# Design review: an antibody Fv against yeast GBP2

The target, from the single-strand telomeric DNA-binding protein GBP2 of Saccharomyces cerevisiae: GSHIDETAAKFTEGVNPGGDRNCFIYCSNLPFSTARSDLFDLFGPIGKINNAELKPQENGQPTGVAVVEYENLVDADFCIQKLNNYNYGGCSLQISYARRD

The starting Fv: VH: DVQLQESGPSLVKPSQTLSLTCSVTGDSISSRAMSWIRKFPGNRLEYMGYVIYRGIYEYNPSLKSRISITRDTSKNQYYLDLNSVTTEDTATYYCANLFRGYWGQGTLVTVSA VL: DIVLTQSPATLSVTPGNSVSLSCRASQSVGDNLHWYQQKSHESPRLLIKYGDDLMSGIPSRFSGSGSGTDFTLSINSVETEDFGMYFCQQWLFFQFTFGGGTKLEIK

Predicted complex (target, then binder):
């Protein structure tokens, strides 16, 4: 991205897996070819997304990490229920509630 | 920017396989999620199946014994095969990205002896 | 399976009047209910996502409301170009179903 890369950095900075129940989802083990638009195709069928961003590259390497904010708490629950360990592009997704340190 | 176009035969005989192509042009990254939908006479819409990210396919359970969705990424095309058709499969067939609201123009397929 | 029931099947209206179209889901879909318009000889056009999110380029006379099982599409001051079929659609848990449609026609 461009301007959105700075917004993506702010949105994902300091966000870690294994949080208490909330509307933010931490997803790791995404295929490195995943684009931001793919997040909406994958996570949108669960519920309305307020924002979704890929964690920016580190040292030129994709992180395989995304943070997704659902509008409704129950949709974050559904996301984990449906998509945790889901085989996506040959990768088993790891999904939990996000926490911000 | 993204355009979808269905192509294939307009007439198929009962018991044969209906084969359709969805050609995608423009920004093809945004079309990784692709659905096949059909509209029957009488305006009923039915989801048939879709592909999300390379290698993940989901089919309508009512069709899963006779449907196959495949793709050729080098041609930027998706394919639908529906086996053992009957006259009840007569419909207008669409490819669509439902999440973004992009639809092809549709192609009418008539199944008739 | 989630069944979407649209009512009425046909709605006759004089241009300038306002209408409401109903979609009822057989079980809760949260806000995963979307509305399409399809005019004769055209492909479906997405009007509203997630119950109330108006798509870019859709006139503001269209609005959506509801959550759970009961959803409404409202058209304030119907214009002649609004006549056609309207479908609700849900995609919860990768199950995609459509309602039977409401035909909006000139009275």

Binder residues are marked HC (heavy chain) or LC (light chain), and unmarked residues belong to the target. Numbering runs sequentially along each chain. All structures and binding effects were predicted by computation, and none was measured.

The site centred on a helical stretch from D41 to I46. On one side, HC CDR2 met P31, S33, Y88 and G89. On the other, the LC reached K48, N72 and L83.

## The Y88 patch and the central helix

The first mutant combined HC I to F at position 52, I to T at position 56 and F to M at position 99. HC I52 had grazed Y86, HC I56 had rested on Y88, and HC F99 had covered D41 and P45. The prediction placed it below the baseline, the starting design. No reliable pose emerged to show which replacement was responsible.

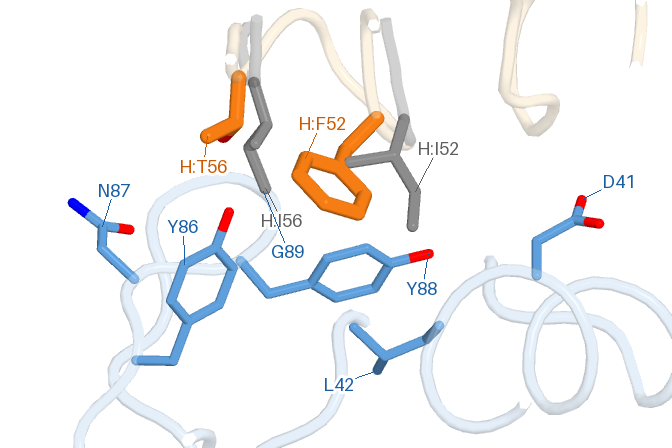
HC I to F at position 52 and I to T at position 56, with old side chains gray, new ones orange, and target residues including D41, Y86 and Y88 blue. Only one of the repeated predictions is pictured each time, with dashes for its possible hydrogen bonds; the discussion ignores those that don't recur across predictions.

HC Y to H at position 53 was paired with LC D to Y at position 53. The tyrosine had lain against P31, Y88 and G89 and hydrogen-bonded to S33, while the aspartate had formed a salt bridge with K48. According to the prediction, this mutant bound far worse than the baseline. Its placement was uncertain, but removing the charge partner of K48 may have contributed.

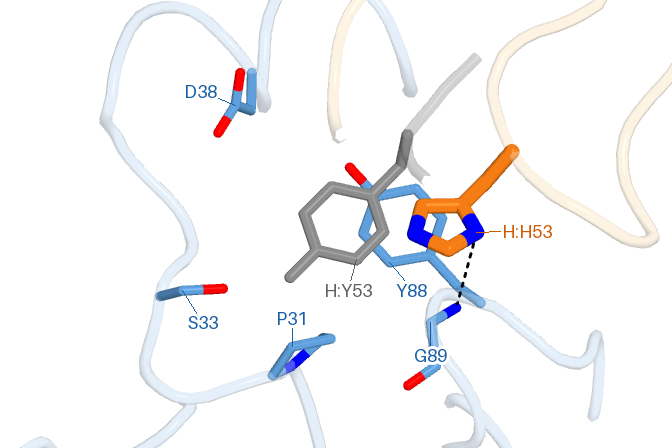
HC Y to H at position 53, near P31, S33 and Y88.

HC Y to T at position 53 replaced the same ring, alongside LC L to Y at position 92, where leucine had touched I46. Predicted binding deteriorated sharply, leaving no dependable pose. Threonine may have lacked reach, or the new tyrosine may have crowded the helix.

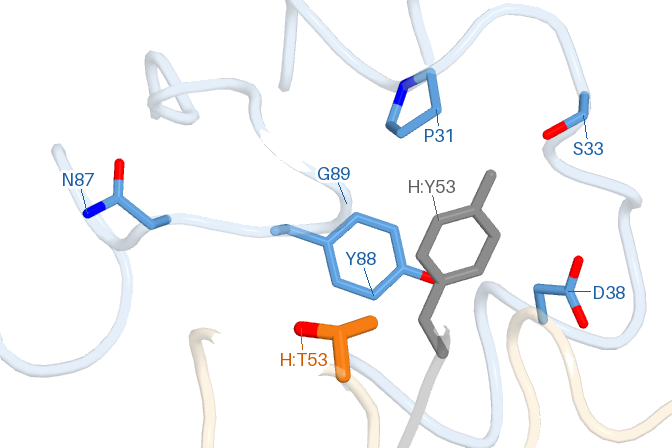
HC Y to T at position 53, near P31, S33 and Y88.

## The K48 loop and contacts across the site

The next mutant carried HC A to N at position 33, LC Y to F at position 50 and LC D to Y at position 53. HC A33 had sat against D41. LC Y50 had hydrogen-bonded to the G44 backbone and lain along G47 and K48, beside the LC D53 salt bridge. The combination seemed to hurt modelled binding badly. Its geometry was unresolved, but losing both a hydroxyl and a charge plausibly loosened the hold on this loop.

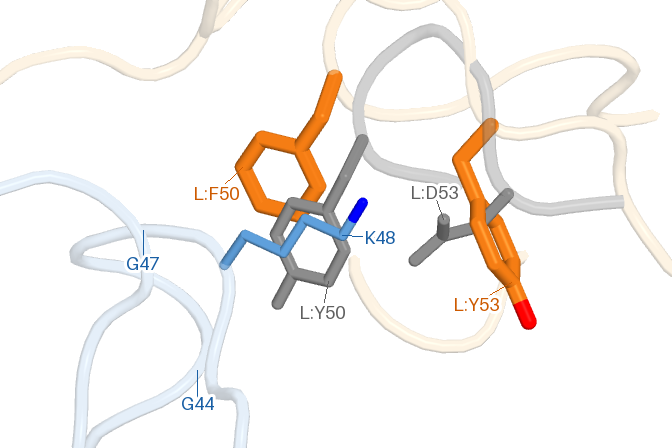
LC Y to F at position 50 and D to Y at position 53, beside G44, G47 and K48.

LC Y to K at position 50 came with HC S to Y at position 30 and HC R to Y at position 32. LC Y50 had lined the K48 loop, HC S30 had lacked a steady partner, and HC R32 had only brushed D41. Computed binding suffered heavily. No pose could be trusted, though a lysine facing K48 might have been repelled.

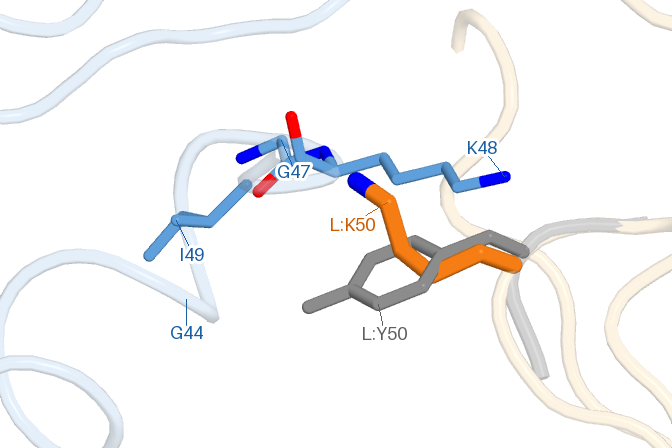
LC Y to K at position 50, overlaid on the earlier pose near G44, G47 and K48.

HC Y to Q at position 53 changed the ring on the Y88 patch, and LC F to I at position 93 changed one lightly touching P45, F78 and K82. With both in place, the Fv was expected to bind worse. Lost aromatic surface was a possible cause, with no settled structure to confirm it.

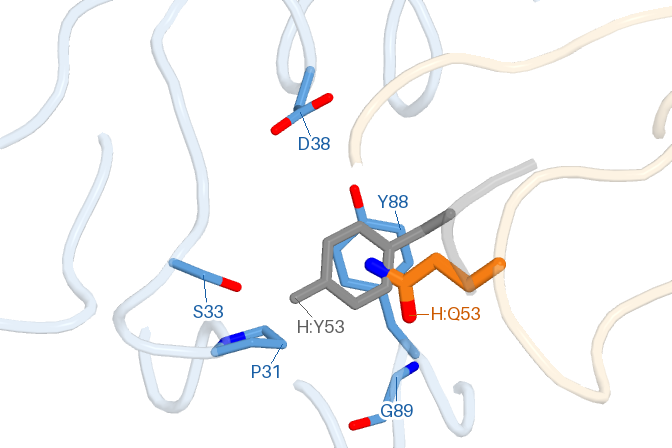
HC Y to Q at position 53, overlaid on the earlier pose near S33, D38 and Y88.

Another mutant joined HC A to D at position 33, HC F to L at position 99 and LC Y to R at position 50. The old residues had contacted D41, the D41 and P45 pair, and the K48 loop, respectively. The calculation put it far below the baseline, without a clear pose. Like charges may have clashed twice, with aspartate near D41 and arginine near K48.

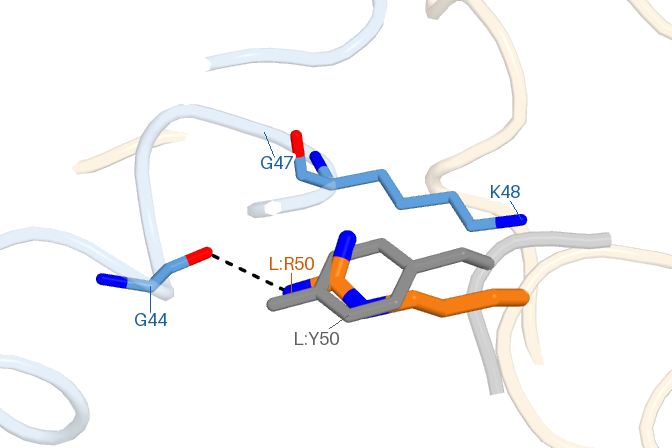
LC Y to R at position 50, beside G44, G47 and K48.

HC A to N at position 33 returned with LC Y to Q at position 50, again altering the contacts with D41 and with G44, G47 and K48. The prediction had this mutant binding far worse than the baseline. Its contacts could not be assigned, but glutamine probably substituted poorly for a flat ring, and asparagine may have needed more room than alanine.

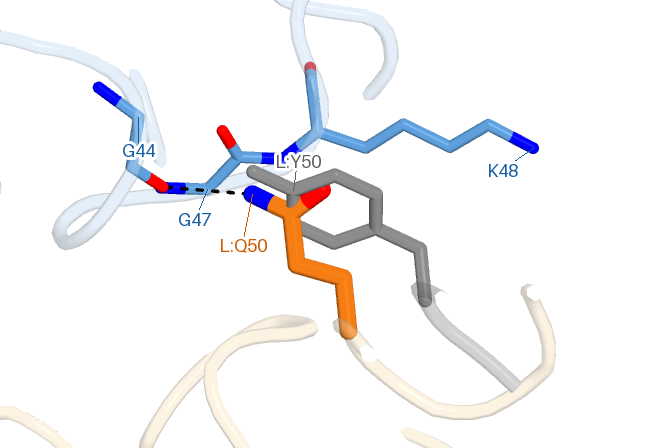
LC Y to Q at position 50, beside G44, G47 and K48.

## The acidic surfaces at D41 and D75

HC R to K at position 32 and A to E at position 33 changed two neighbours of D41, while LC D to G at position 53 changed the partner of K48. Modelled binding declined, and the pose was indeterminate. An acid facing D41 and a missing salt bridge were both reasonable suspects.

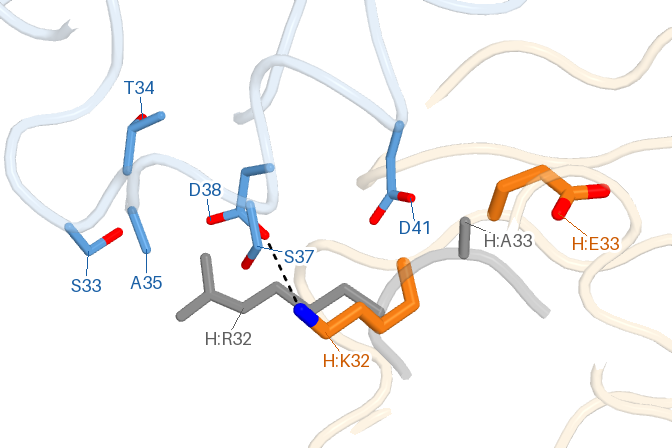
HC R to K at position 32 and A to E at position 33, near S37, D38 and D41.

HC I to L at position 52, at the light Y86 contact, accompanied LC D to E at position 31 and LC F to V at position 94. LC D31 had hydrogen-bonded to N72 close to the like-charged D75, and LC F94 had pressed against P45 and L83. The set appeared to harm predicted binding greatly. No firm pose was found, though valine may have been too small to span the hydrophobic pair.

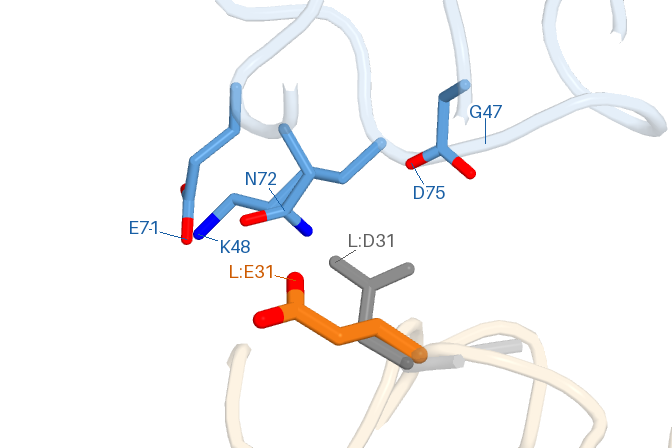
LC D to E at position 31, overlaid on the earlier pose near E71, N72 and D75.

## LC CDR3 and HC CDR2

HC I to T at position 56 was combined with LC F to W at position 93. The isoleucine had rested on Y88, and the phenylalanine had skimmed P45, F78 and K82. Computed binding improved, and this mutant became the baseline.

HC T56 made a backbone hydrogen bond with Y86. LC W93 lay against V74 and F78, hydrogen-bonded to D75, and formed backbone-to-backbone bonds with P45 and I46. Elsewhere, HC Y50 reached P45, and HC R54 took over P31 and Y88 from HC Y53, which also lost its S33 bond. The indole, a broad ring with a hydrogen-bond donor, probably suited a hydrophobic surface edged by an acid, although neither replacement was tested alone.

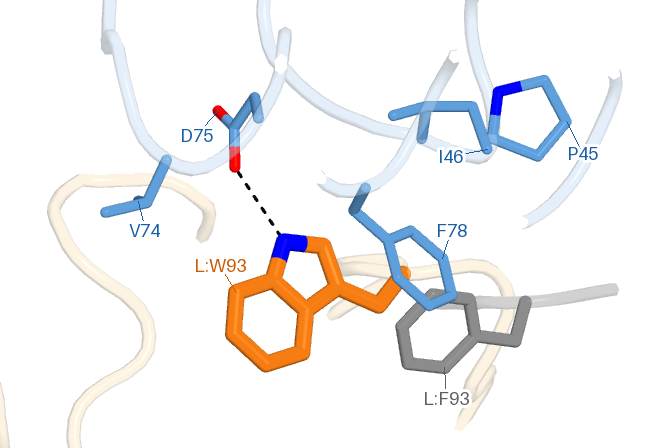
LC F to W at position 93, among P45, I46, V74, D75 and F78.

On this baseline came HC I to F at position 52 and LC L to T at position 92. HC I52 now sat against D41 and Y88, whereas LC L92 only grazed P45, I46, G47 and D75. With these replacements, the Fv was expected to bind far worse. There was no reliable pose, but both mutants carrying HC F52 had lost ground, suggesting that a ring fitted poorly there.

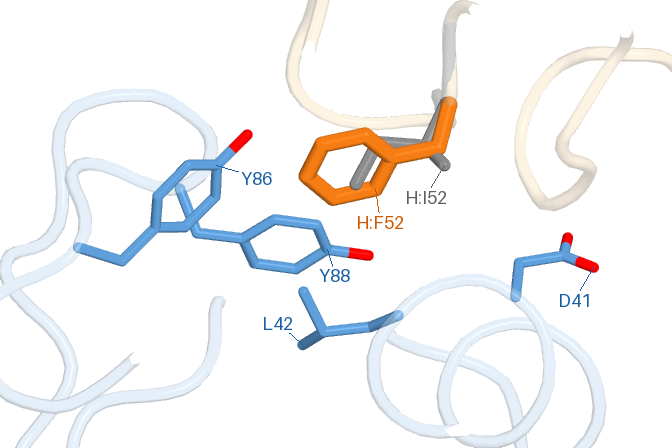
HC I to F at position 52, overlaid on the earlier pose near D41, L42, Y86 and Y88.

The next mutant combined HC R to L at position 54, LC W to S at position 91 and LC L to T at position 92. HC R54 had covered P31, Y88 and G89, with hydrogen bonds to S33 and the G89 backbone. Both LC residues had made only glancing contacts around P45. The prediction placed it above the baseline, and all three replacements were carried forward.

HC L54 kept the packing and the G89 bond, while HC Y53 regained its S33 bond and settled against S33 and D38. LC S91 just brushed P45, and LC T92 just brushed F78. Salt bridges from HC E58 to K82 and from LC D31 to K48 disappeared, as did the LC W93 backbone bond with P45. Leucine plausibly suited the nonpolar rings of P31 and Y88, but the smaller LC side chains could also have helped.

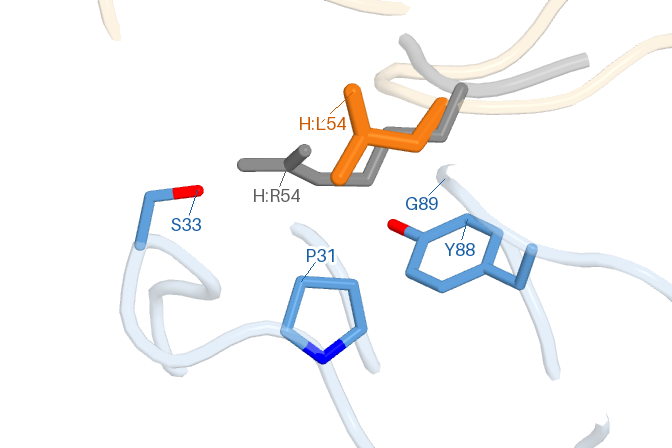
HC R to L at position 54, beside P31, S33, Y88 and G89.

## The CDR2 loops and their surroundings

HC L to R at position 54 was tried with HC Y to M at position 57 and LC S to N at position 91. HC L54 had occupied the Y88 patch, and LC S91 had grazed P45. HC Y57 had lain on L42 and P45, hydrogen-bonding to the L42 backbone. According to the prediction, binding was far worse than the baseline's.

HC R54 still covered the patch, bonded to S33 and Y88, and formed a salt bridge with D38, but lacked the G89 backbone bond. LC N91 remained marginal, HC M57 had no stable contact, and HC R100 lost a bond to S37. The new polar contacts apparently could not offset these losses.

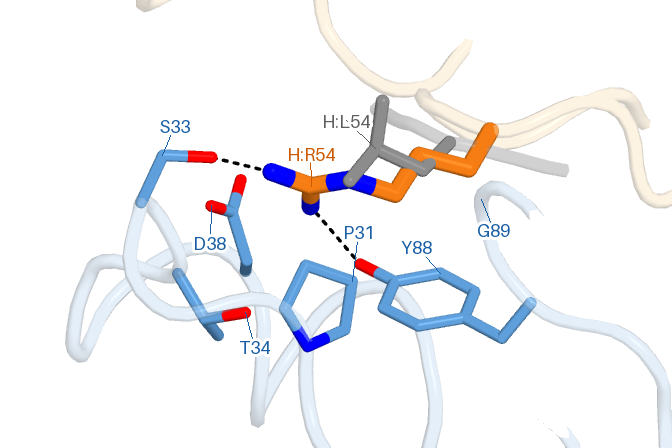
HC L to R at position 54, near P31, S33, D38 and Y88.

HC M to W at position 34 and Y to S at position 53 were joined by LC W to F at position 93. HC M34 had made no lasting contact, HC Y53 had engaged S33 and D38, and LC W93 had leaned on F78. Predicted binding fell steeply, with no credible pose. Shrinking two contact residues may have mattered, as may the added bulk at HC position 34.

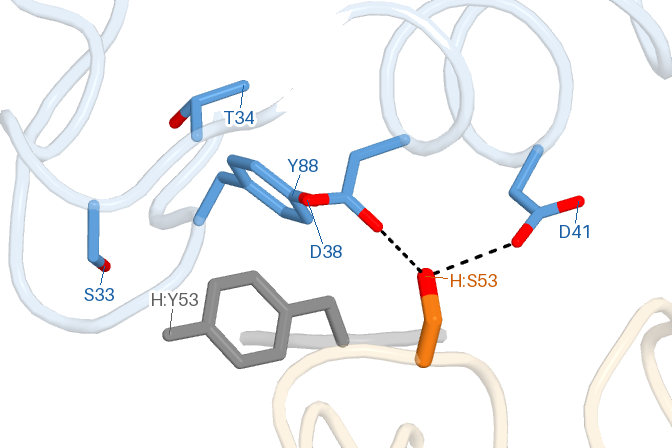
HC Y to S at position 53, near S33, D38 and Y88.

HC M to W at position 34 was then paired with LC G to A at position 51. Neither old residue had consistently touched the target. The pair seemed to damage modelled binding severely. Contacts did not explain this, and the pose was uncertain; the larger side chains may have disturbed the Fv's own loops.

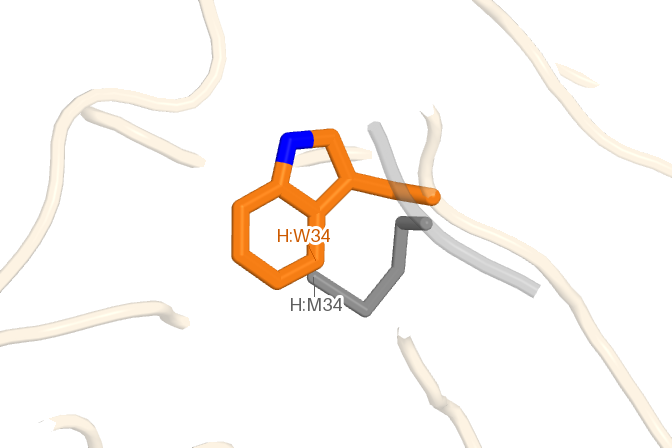
HC M to W at position 34, with no target residue close enough to be drawn.

HC Y to S at position 53 and Y to I at position 57 replaced the rings facing S33 and D38, and L42 and P45, respectively. Computed binding suffered. HC S53 hydrogen-bonded to D38 and Y88, but HC I57 found no steady partner. Backbone bonds to G89 and Y86 vanished, although other contacts formed with Y86 and K82. Like methionine, isoleucine probably could not reproduce the combined packing and hydrogen bonding of HC Y57.

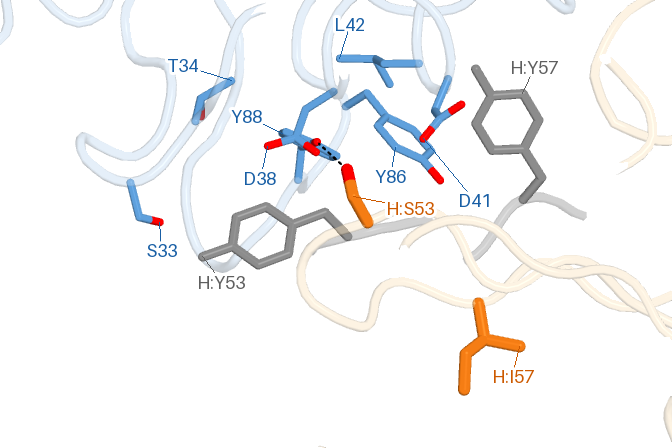
HC Y to S at position 53 and Y to I at position 57, near S33, D38, L42 and Y88.

HC L to S at position 54, HC Y to T at position 57 and LC Y to R at position 50 changed residues on the Y88 patch, the central helix and the K48 loop, respectively. With all three in place, the Fv was expected to bind far worse. It adopted a different pose, in which neither new HC residue held a contact and LC R50 bonded to the backbones of K82 and N84. Removing several anchors together probably destabilised the original arrangement.

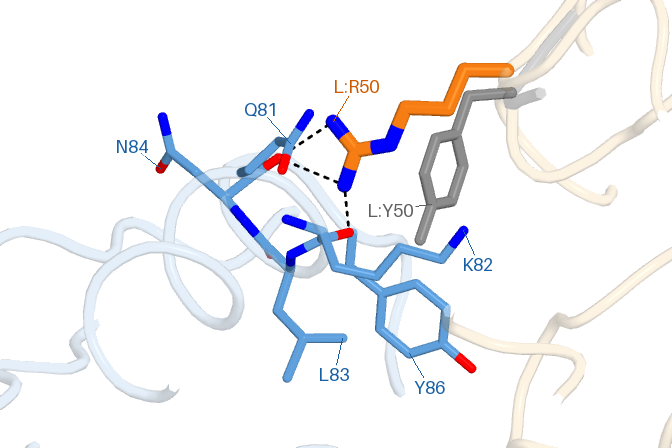
LC Y to R at position 50, with the old binder overlaid on the new pose near K82, L83 and N84.

## The whole interface

The best design overall: VH: DVQLQESGPSLVKPSQTLSLTCSVTGDSISSRAMSWIRKFPGNRLEYMGYVIYLGTYEYNPSLKSRISITRDTSKNQYYLDLNSVTTEDTATYYCANLFRGYWGQGTLVTVSA VL: DIVLTQSPATLSVTPGNSVSLSCRASQSVGDNLHWYQQKSHESPRLLIKYGDDLMSGIPSRFSGSGSGTDFTLSINSVETEDFGMYFCQQSTWFQFTFGGGTKLEIK

It carried HC R to L at position 54 and I to T at position 56, with LC W to S at position 91, L to T at position 92 and F to W at position 93. It was predicted to bind far better than the start, with moderate confidence in the modelled interface.

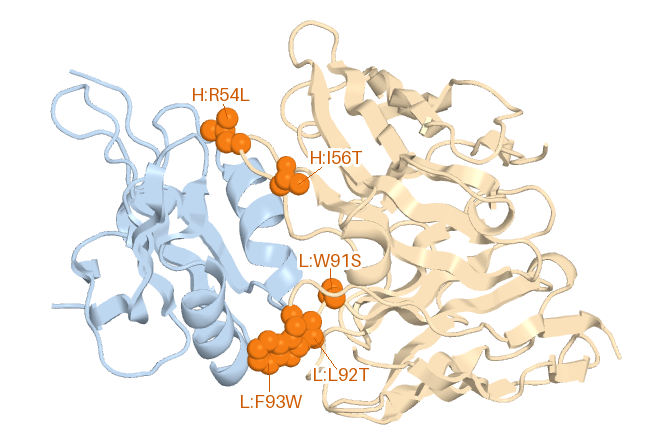
The final complex, with the target pale blue, the binder pale orange and side chains differing from the start as orange spheres.

Because replacements always came in groups, preferences at single positions remained inferences. The predictions favored an aromatic cluster around P45, supplied by HC Y50, HC Y57, HC F99, LC F94 and LC F96, with LC W93 on F78. At the Y88 patch they favored aliphatic HC I52 and HC L54, flanked by HC Y53 on S33 and HC T56 on Y86. Complementary charges completed the modelled site: HC R32 with D38, HC R100 with D41, and LC D53 with K48, next to LC Y50 on the G44 backbone. Small polar residues were accepted at LC positions 91 and 92.

The predictions disfavored every mutant that replaced HC Y53, HC Y57 or LC Y50, tyrosines that both packed and hydrogen-bonded. They also argued against acids facing D41, bases facing K48, loss of LC D53, and larger side chains at HC positions 33, 34 and 52.